# Substitutions in a minibinder against a histidine phosphatase family protein

The starting design is a 78-residue helical minibinder that lays its first helix across a histidine phosphatase family protein from *Mycolicibacterium rhodesiae*. All structures and binding effects described here come from computed models of the complex, not from measurement.

Target sequence: MSIYLVRHGQSVLNAAGIRHGREVDPPLTDLGIQQAKIAGDELRRLCDAPPLILSSPATRARLTADWIVRLTSGDHRPGIVALDERPYDSAMRTWAETCDHAAERAWAVIESMHVHMQSVAVVVVTHAGVIKGLTASTVTPPNGSVTTLDAEKIDVRRAQEEKC

Starting design: HHHLSEEEQKAKAARSLLIKAALLRINVKEYKKMKKKAEEEGASEDEISFYATAIRETNEEIKAIKKVLKKYFGIDLN

Folding the sequences together gives this model.
């Protein structure tokens, strides 16, 4: 099973340099729409058959996924709360959830779909914190980026964290 | 997608409902976590009520899917 992680296209708050999570729901910029189209075109080339597309409830993720659906003819399942970004507390200037905890809830979604999606790719349209957690990276993925998730490396990482 | 047999169309519809039910169950679990955290942190009654409503409406949708799976496909979904 191939798993592709997509960070939503640029939001108006991303363009303004304002950190935000699940607590606000900004729309995409024109650049964000172009990034969504580019991601969909890349996924069309990567996927041999129409993928299953899962998206967070955030408008920015849903709209990015809508473009991917148009370009891949994928089966879109929006509104997956477990795929939403971490809450950001602007007063304390801190994330109210870790990337590891965000990855944990997103991984539950991916594992649940594994039973049903043996022969098709799964595209997960989500947020920077979720992707950073799933890939164990400190590097913020660019808006509209497509990252291939190695399920084998994730299983090893989770086993190591459980031992800690 | 062209010219699927009646049996293939029925199987595809059942699989789609099973996938939807599985995803909705995950949402219920997540909303319950969010509600518990909001209660522990003293969030507003409006926020806590939002999560409670989301849980109830999501469970109603799961129940509706279970009825359709049973009635039209003979599938008992727990």
């Amino acid at each position: 099973m191939s798993i592709y992680l997509v960070r939503h296209g640029q939001s108006v708050l991303n363009a303004a340099g304002i950190r935000h999570g699940r607590e606000v729901d900004p729309p995409l910029t024109d650049l964000g729409i172009q990034q969504a189209k580019i991601a969909g075109d890349e996924l069309r080339r990567l996927c041999d058959a129409p993928p299953l597309i899962l998206s967070s409830p955030a408008t920015r993720a849903r709209l990015t996924a809508d473009w991917i659906v148009r370009l891949t003819s994928g089966d879109h399942r929006p509104g997956i709360v477990a795929l939403d970004e971490r809450p950001y507390d602007s007063a304390m200037r801190t994330w109210a959830e870790t990337c590891d905890h965000a990855a944990e809830r997103a991984w539950a979604v991916i594992e649940s779909m594994h039973v049903h999606m043996q022969s098709v790719a799964v595209v997960v349209v989500t947020h920077a914190g979720v992707i950073k957690g799933l890939t164990a990276s400190t590097v913020t993925p660019p808006n509209g980026s497509v990252t291939t998730l190695d399920a084998e490396k994730i299983d090893v990482r989770r086993a190591q964290e459980e031992k800690c | 997608h062209h010219h699927l047999s009646e049996e293939e169309q029925k199987a595809k519809a059942a699989r789609s409902l099973l996938i939807k039910a599985a995803l909705l169950r995950i949402n219920v679990k997540e909303y319950k976590k969010m509600k518990k955290k909001a209660e522990e942190e003293g969030a507003s009654e409006d926020e806590i009520s939002f999560y409670a409503t989301a849980i109830r409406e999501t469970n109603e949708e799961i129940k509706a899917i279970k009825k359709v799976l049973k009635k039209y496909f003979g599938i008992d979904l727990n």

At one end of the interface, binder Arg15 hydrogen-bonds to the backbone of target His116, and binder Ser16 bonds to target Arg77 through both backbone and side chain. A hydrophobic stripe follows, with binder Ile19 against target Arg77, Met113 and His116, Leu23 against target Arg77, Ile80 and Met113, and Ile26 against target Val109.

Further along, binder Asn27 hydrogen-bonds to the backbone of target Gly79 and Val81. The binder's Asn27, Glu30 and Tyr31 gather around that valine, and Glu30 also touches target Ala82 and forms a salt bridge with target Arg105. Binder Met34 and Lys37 reach target loops at Arg22 and Ala96, respectively. This design is the current lead at the outset, and every substitution is made in the binder.

## Design 1: S16F

With S16F in the first helix, predicted binding is much weaker. Ser16 hydrogen-bonds to target Arg77 in the current lead, whereas the variant cannot be placed reliably on the target. Phenylalanine has no hydroxyl, and its ring is probably too large for a position so close to the arginine.

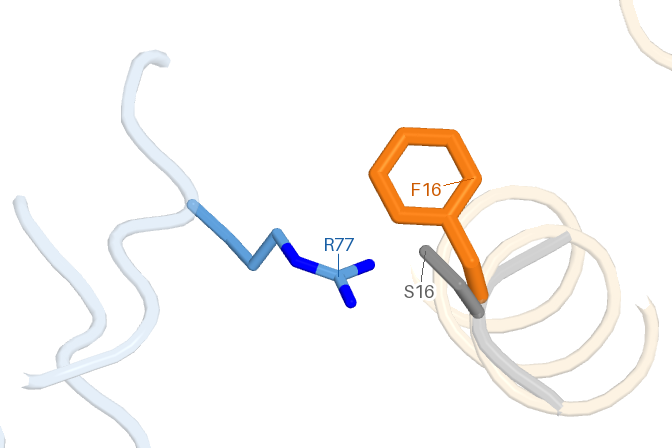
S16F beside target Arg77, with the old side chain in gray, the new one in orange and the target in blue. Dashes in these pictures mark polar contacts in a single prediction; a bond that most other predictions lack is treated as absent in the text.

## Design 2: L23F and I26W

Together, L23F and I26W are predicted to be very harmful. Leu23 normally rests on target Arg77, Ile80 and Met113, and Ile26 on target Val109. No dependable binding arrangement emerges with the aromatic replacements. They remain hydrophobic, but their bulk may hold the helix away from the target.

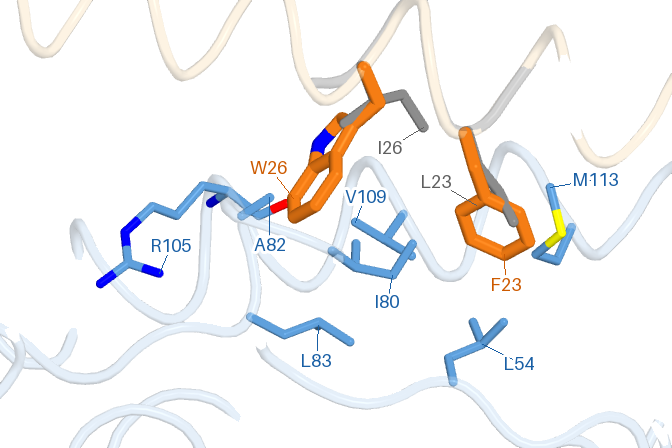
L23F and I26W overlaid on the earlier pose, near target Ile80, Val109 and Met113.

## Design 3: I19L and M34S

Predicted binding falls sharply with I19L and M34S. In the current lead, Ile19 meets target Arg77, Met113 and His116, and Met34 meets target Arg22, but the variant's placement is uncertain. Leucine moves a branch point and serine removes a long nonpolar chain, so either could spoil the packing.

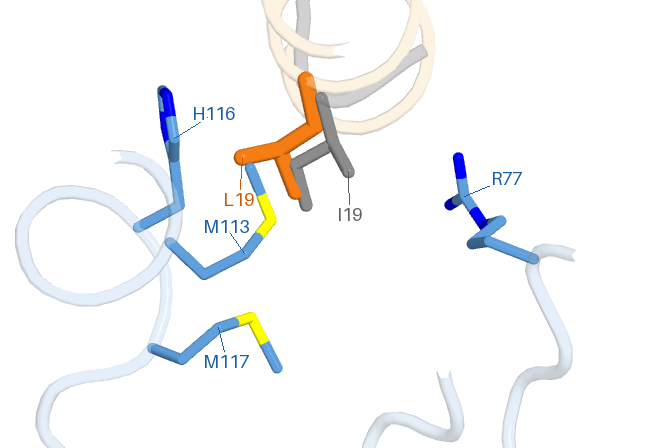
I19L overlaid on the earlier pose, among target Arg77, Met113, His116 and Met117.

## Design 4: R15N, S16Q, K32E and E47S

The combination of R15N, S16Q, K32E and E47S gives far weaker predicted binding. Binder Lys32 and Glu47 have no lasting contact with the target, while Arg15 and Ser16 bond to target His116 and Arg77. The latter two substitutions are the likelier culprits, although there is no trustworthy model of the new contacts.

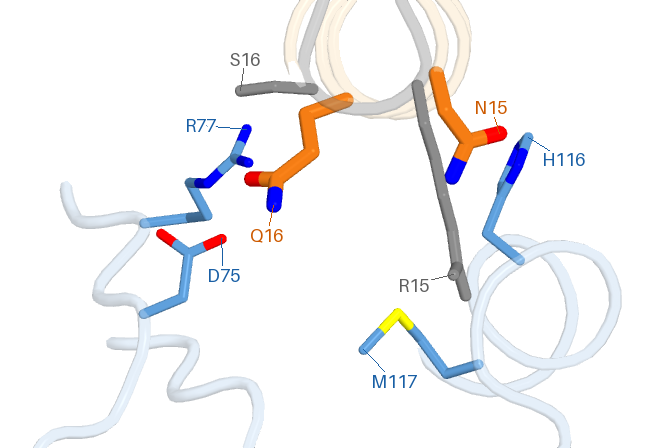
S16Q and R15N overlaid on the earlier pose, near target Asp75, Arg77, His116 and Met117.

## Design 5: L23F

On its own, L23F is predicted to be severely harmful. Leucine's fit against target Arg77, Ile80 and Met113 gives way to an ill-defined complex, suggesting that this spot cannot take a rigid ring. L23F would suffice to account for design 2, which leaves the effect of I26W unknown.

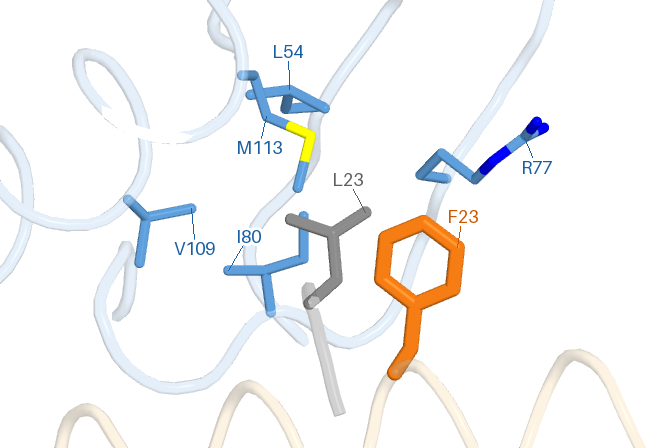
L23F with target Leu54, Arg77, Ile80, Val109 and Met113.

## Design 6: K20Q

K20Q makes predicted binding stronger. Lys20, on the first helix, only grazes target Arg77, whereas glutamine hydrogen-bonds to it. Binder Leu23 also gains a contact with target Leu54. The likely benefit is that a positive charge beside the arginine is replaced by a neutral amide able to accept a hydrogen bond. This design becomes the current lead.

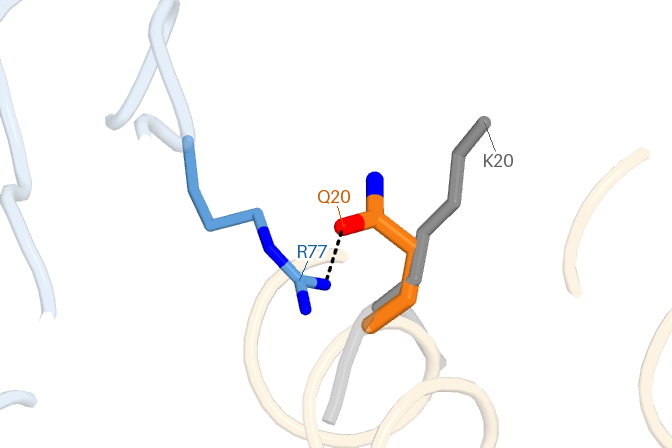
K20Q next to target Arg77.

## Design 7: N27F

Predicted binding is much weaker after N27F. Asn27 lies against target Val81 and bonds to the backbone of Gly79 and Val81, while the variant finds no convincing position. Exposed backbone is polar even when it belongs to hydrophobic residues, and a phenyl ring would presumably cover it without replacing those bonds.

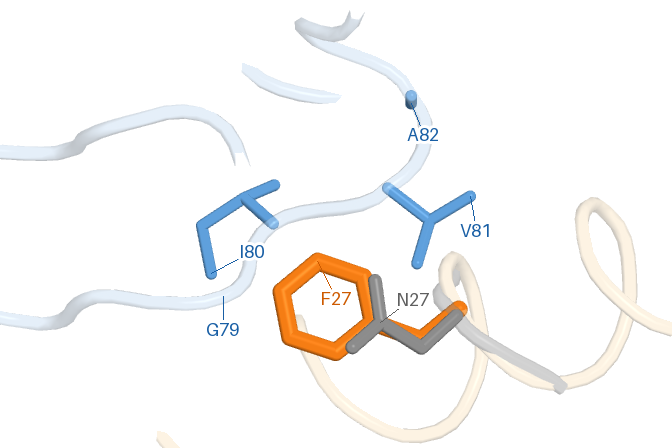
N27F overlaid on the earlier pose, by target Gly79, Ile80, Val81 and Ala82.

## Design 8: K35L and F50Y

The pair K35L and F50Y is predicted to be helpful, and both join the current lead. Position 35 in the first helix and position 50 in the second make no sustained target contact before or after. Binder Met34 even loses its contact with target Arg22, so the contacts do not explain the gain.

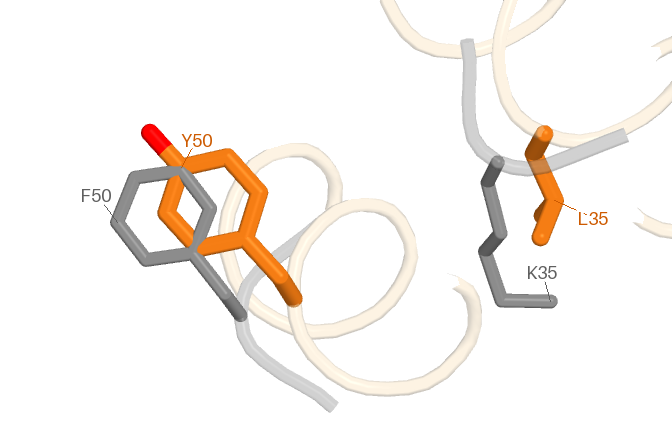
K35L and F50Y, with no target residue near enough to draw.

## Design 9: S16Q

S16Q greatly weakens predicted binding. Serine's bonds to target Arg77 are exchanged for a complex with no reliable geometry. Glutamine can form hydrogen bonds, so polarity alone seems insufficient. Taken with S16F, this suggests that position 16 needs a short side chain, perhaps so that its backbone can also reach the arginine.

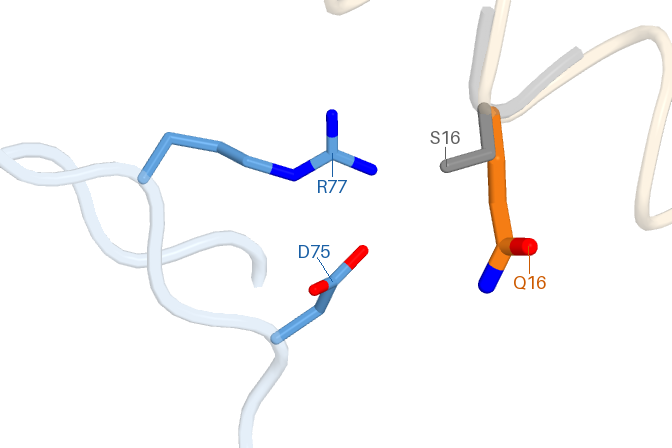
S16Q near target Asp75 and Arg77.

## Design 10: S5T, R15H, K63Q and V68T

With S5T, R15H, K63Q and V68T, predicted binding is stronger, and all four are carried forward. Binder His15 keeps the hydrogen bond that arginine made to the backbone of target His116. Position 5 in a loop and positions 63 and 68 in the second helix stay out of regular contact. The contacts reveal no cause, and no single substitution can take the credit.

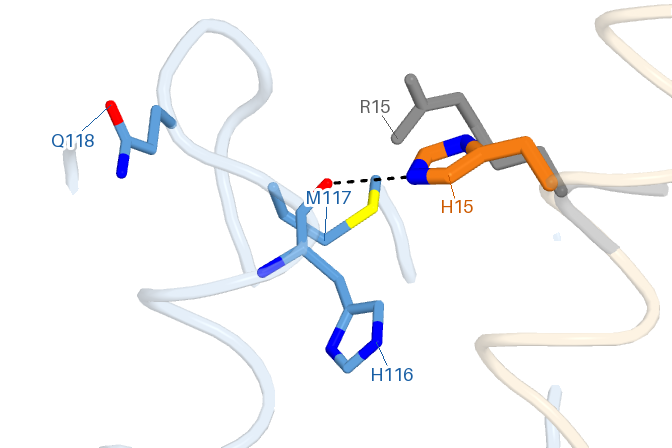
R15H alongside target His116, Met117 and Gln118.

## Design 11: L23I

L23I is predicted to be very harmful. Isoleucine still touches target Arg77, Ile80 and Met113, but loses the contact with Leu54. Although the two side chains have the same atoms, isoleucine branches nearer the backbone and probably fills the site less well. Shape appears to matter here as well as hydrophobicity.

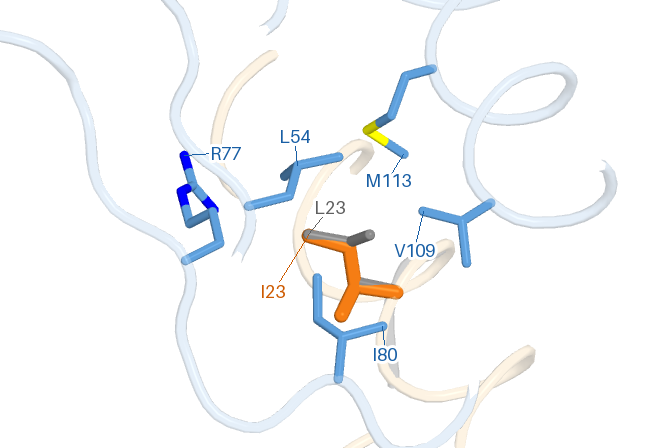
L23I among target Leu54, Arg77, Ile80, Val109 and Met113.

## Design 12: L18M, Q20K, L23K and Y31G

Far weaker predicted binding follows from L18M, Q20K, L23K and Y31G. Binder Leu18 only brushes target His116, but Gln20 bonds to target Arg77, Leu23 fills the hydrophobic site, and Tyr31 covers target Val81. The new contacts are unresolved. Plausibly the lysines repel Arg77, while glycine removes packing and loosens the helix.

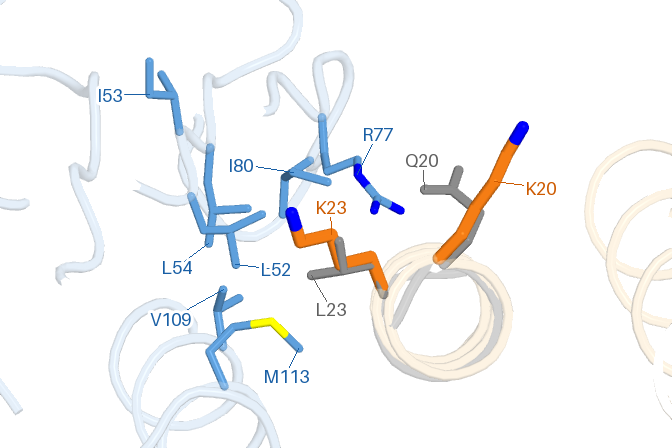
L23K and Q20K overlaid on the earlier pose, near target Leu54, Arg77, Ile80 and Met113.

## Design 13: Y31F

Y31F leaves predicted binding much weaker. Tyr31 leans on target Val81, and although phenylalanine keeps the ring, the variant has no well-defined placement. The hydroxyl seems to matter, yet it shows no hydrogen bond to the target, so the reason is unclear.

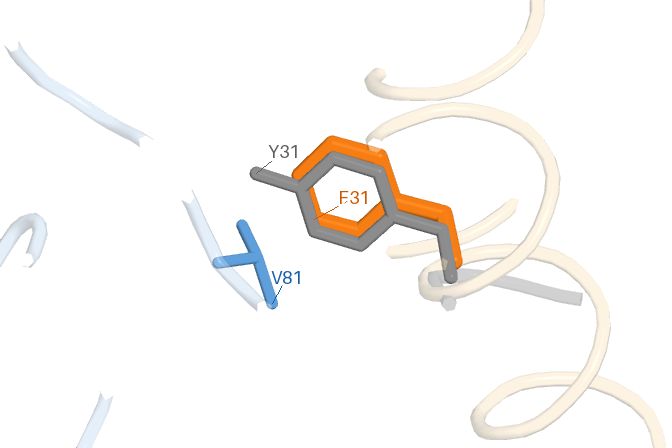
Y31F beside target Val81.

## Design 14: L23T, I26L, N27D and M34T

As a group, L23T, I26L, N27D and M34T are predicted to be highly harmful. All four original residues touch the target, with Met34 now against target Val81, and their replacements yield no credible complex. Threonine may underfill the Leu23 site, and aspartate cannot donate a side-chain hydrogen bond as Asn27 can, but the effects cannot be separated.

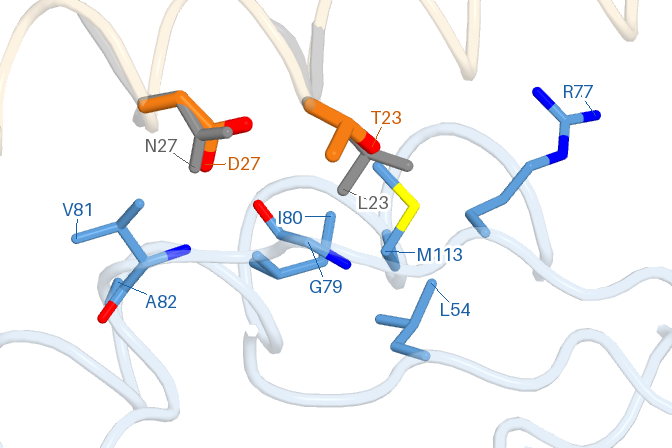
L23T and N27D overlaid on the earlier pose, near target Leu54, Gly79, Ile80 and Val81.

## Design 15: I55V and R56K

Predicted binding is weaker with I55V and R56K. Both are conservative substitutions in the second helix, and neither the old nor the new residues consistently touch the target. An effect on the binder's own fold is possible, but the contacts offer no explanation.

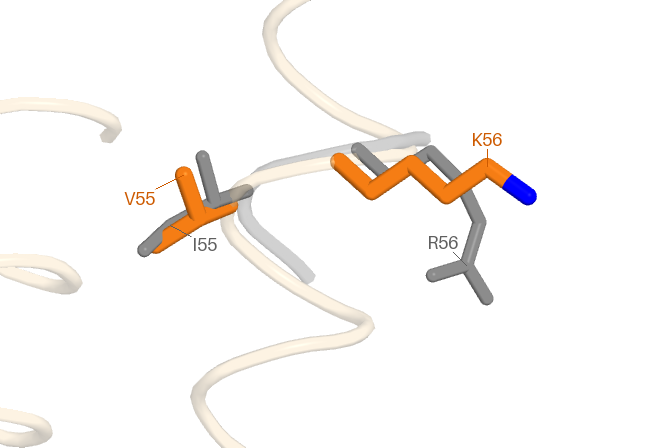
I55V and R56K, with no target residue close enough to show.

## Design 16: S49N

S49N is predicted to be harmless, with binding about unchanged. Neither serine nor asparagine engages the target from this second-helix position, which fits a neutral exchange of small polar residues. The current lead keeps Ser49.

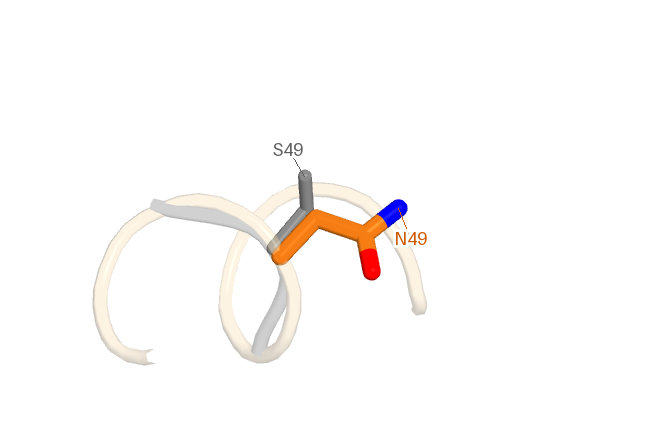
S49N, with no target residue within drawing range.

## Design 17: I19V, Q20E, L23Q and N27F

Combining I19V, Q20E, L23Q and N27F makes predicted binding far weaker. In the current lead, Ile19 lies against target Met113, His116 and Met117, while Gln20, Leu23 and Asn27 hold the target stretch from Arg77 to Val81. How the variant sits is uncertain. N27F is already damaging alone, and L23Q puts an amide in a largely nonpolar site, so little can be inferred about I19V or Q20E.

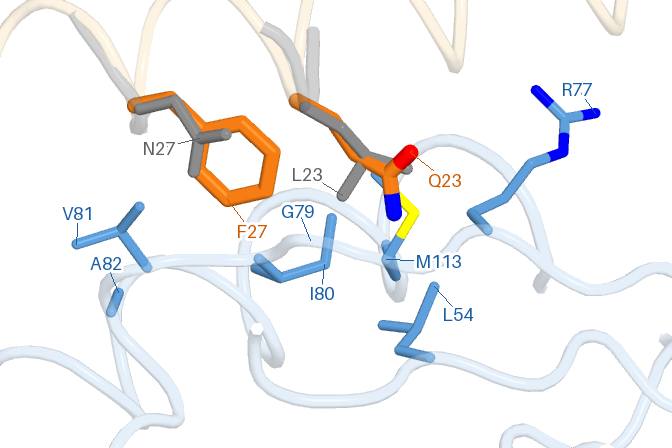
L23Q and N27F overlaid on the earlier pose, near target Leu54, Gly79, Val81 and Met113.

## Design 18: Y72D

Y72D is predicted to be helpful and enters the current lead. Neither tyrosine nor aspartate makes a persistent target contact from this position late in the second helix. The added negative charge might act indirectly, but the contacts do not account for the improvement.

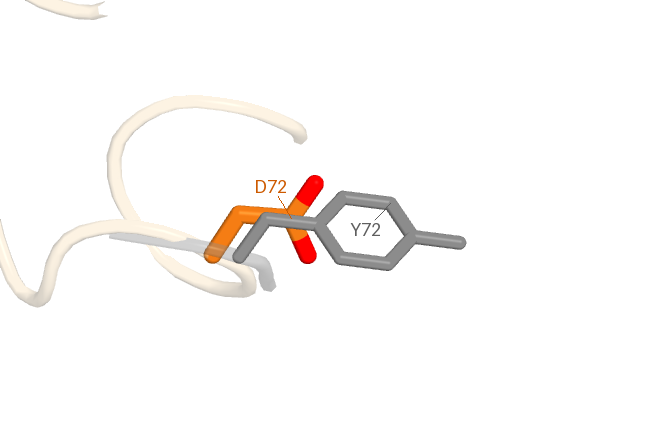
Y72D, with no target residue near enough to appear.

## The final design

Design 18 is the best overall, with a confidently modelled interface and much stronger predicted binding than the start. It carries S5T, R15H, K20Q, K35L, F50Y, K63Q, V68T and Y72D.

Final sequence: HHHLTEEEQKAKAAHSLLIQAALLRINVKEYKKMLKKAEEEGASEDEISYYATAIRETNEEIQAIKKTLKKDFGIDLN

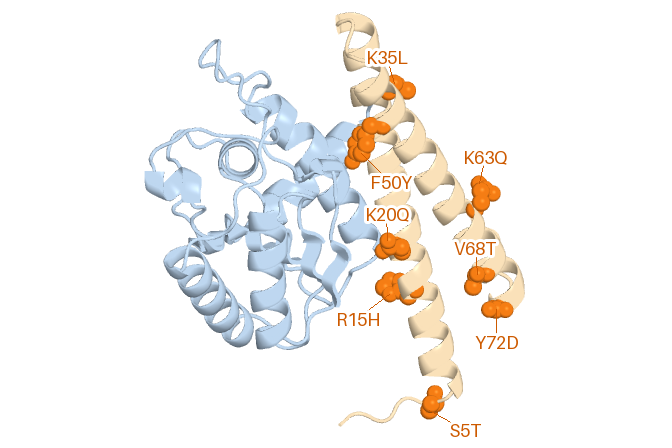
The final complex, with the target in pale blue, the binder in pale orange and side chains that differ from the start as orange spheres.

## What this target wants from a binder

The predictions favor a helix with a closely fitted aliphatic stripe. At its center is binder Leu23, against target Leu54, Arg77, Ile80 and Met113, where both phenylalanine and isoleucine are strongly disfavored. Binder Ile19 and Ile26 extend the stripe, though their own preferences are less certain because they change only alongside other residues.

Around the stripe, the models favor neutral polar side chains: a small Ser16 and an amide at position 20 for target Arg77, and Asn27 for the backbone of target Gly79 and Val81. Either histidine or arginine at binder position 15 can reach the backbone of target His116. Binder Glu30, Tyr31 and Met34 complete the packing around target Val81, with tyrosine much preferred to phenylalanine at 31.

The predictions argue against bulk at 16, lysine at 20, a changed shape at 23 and a ring at 27. Positions away from the interface are more open to change, but their predicted effects run in both directions and cannot be read from contacts alone.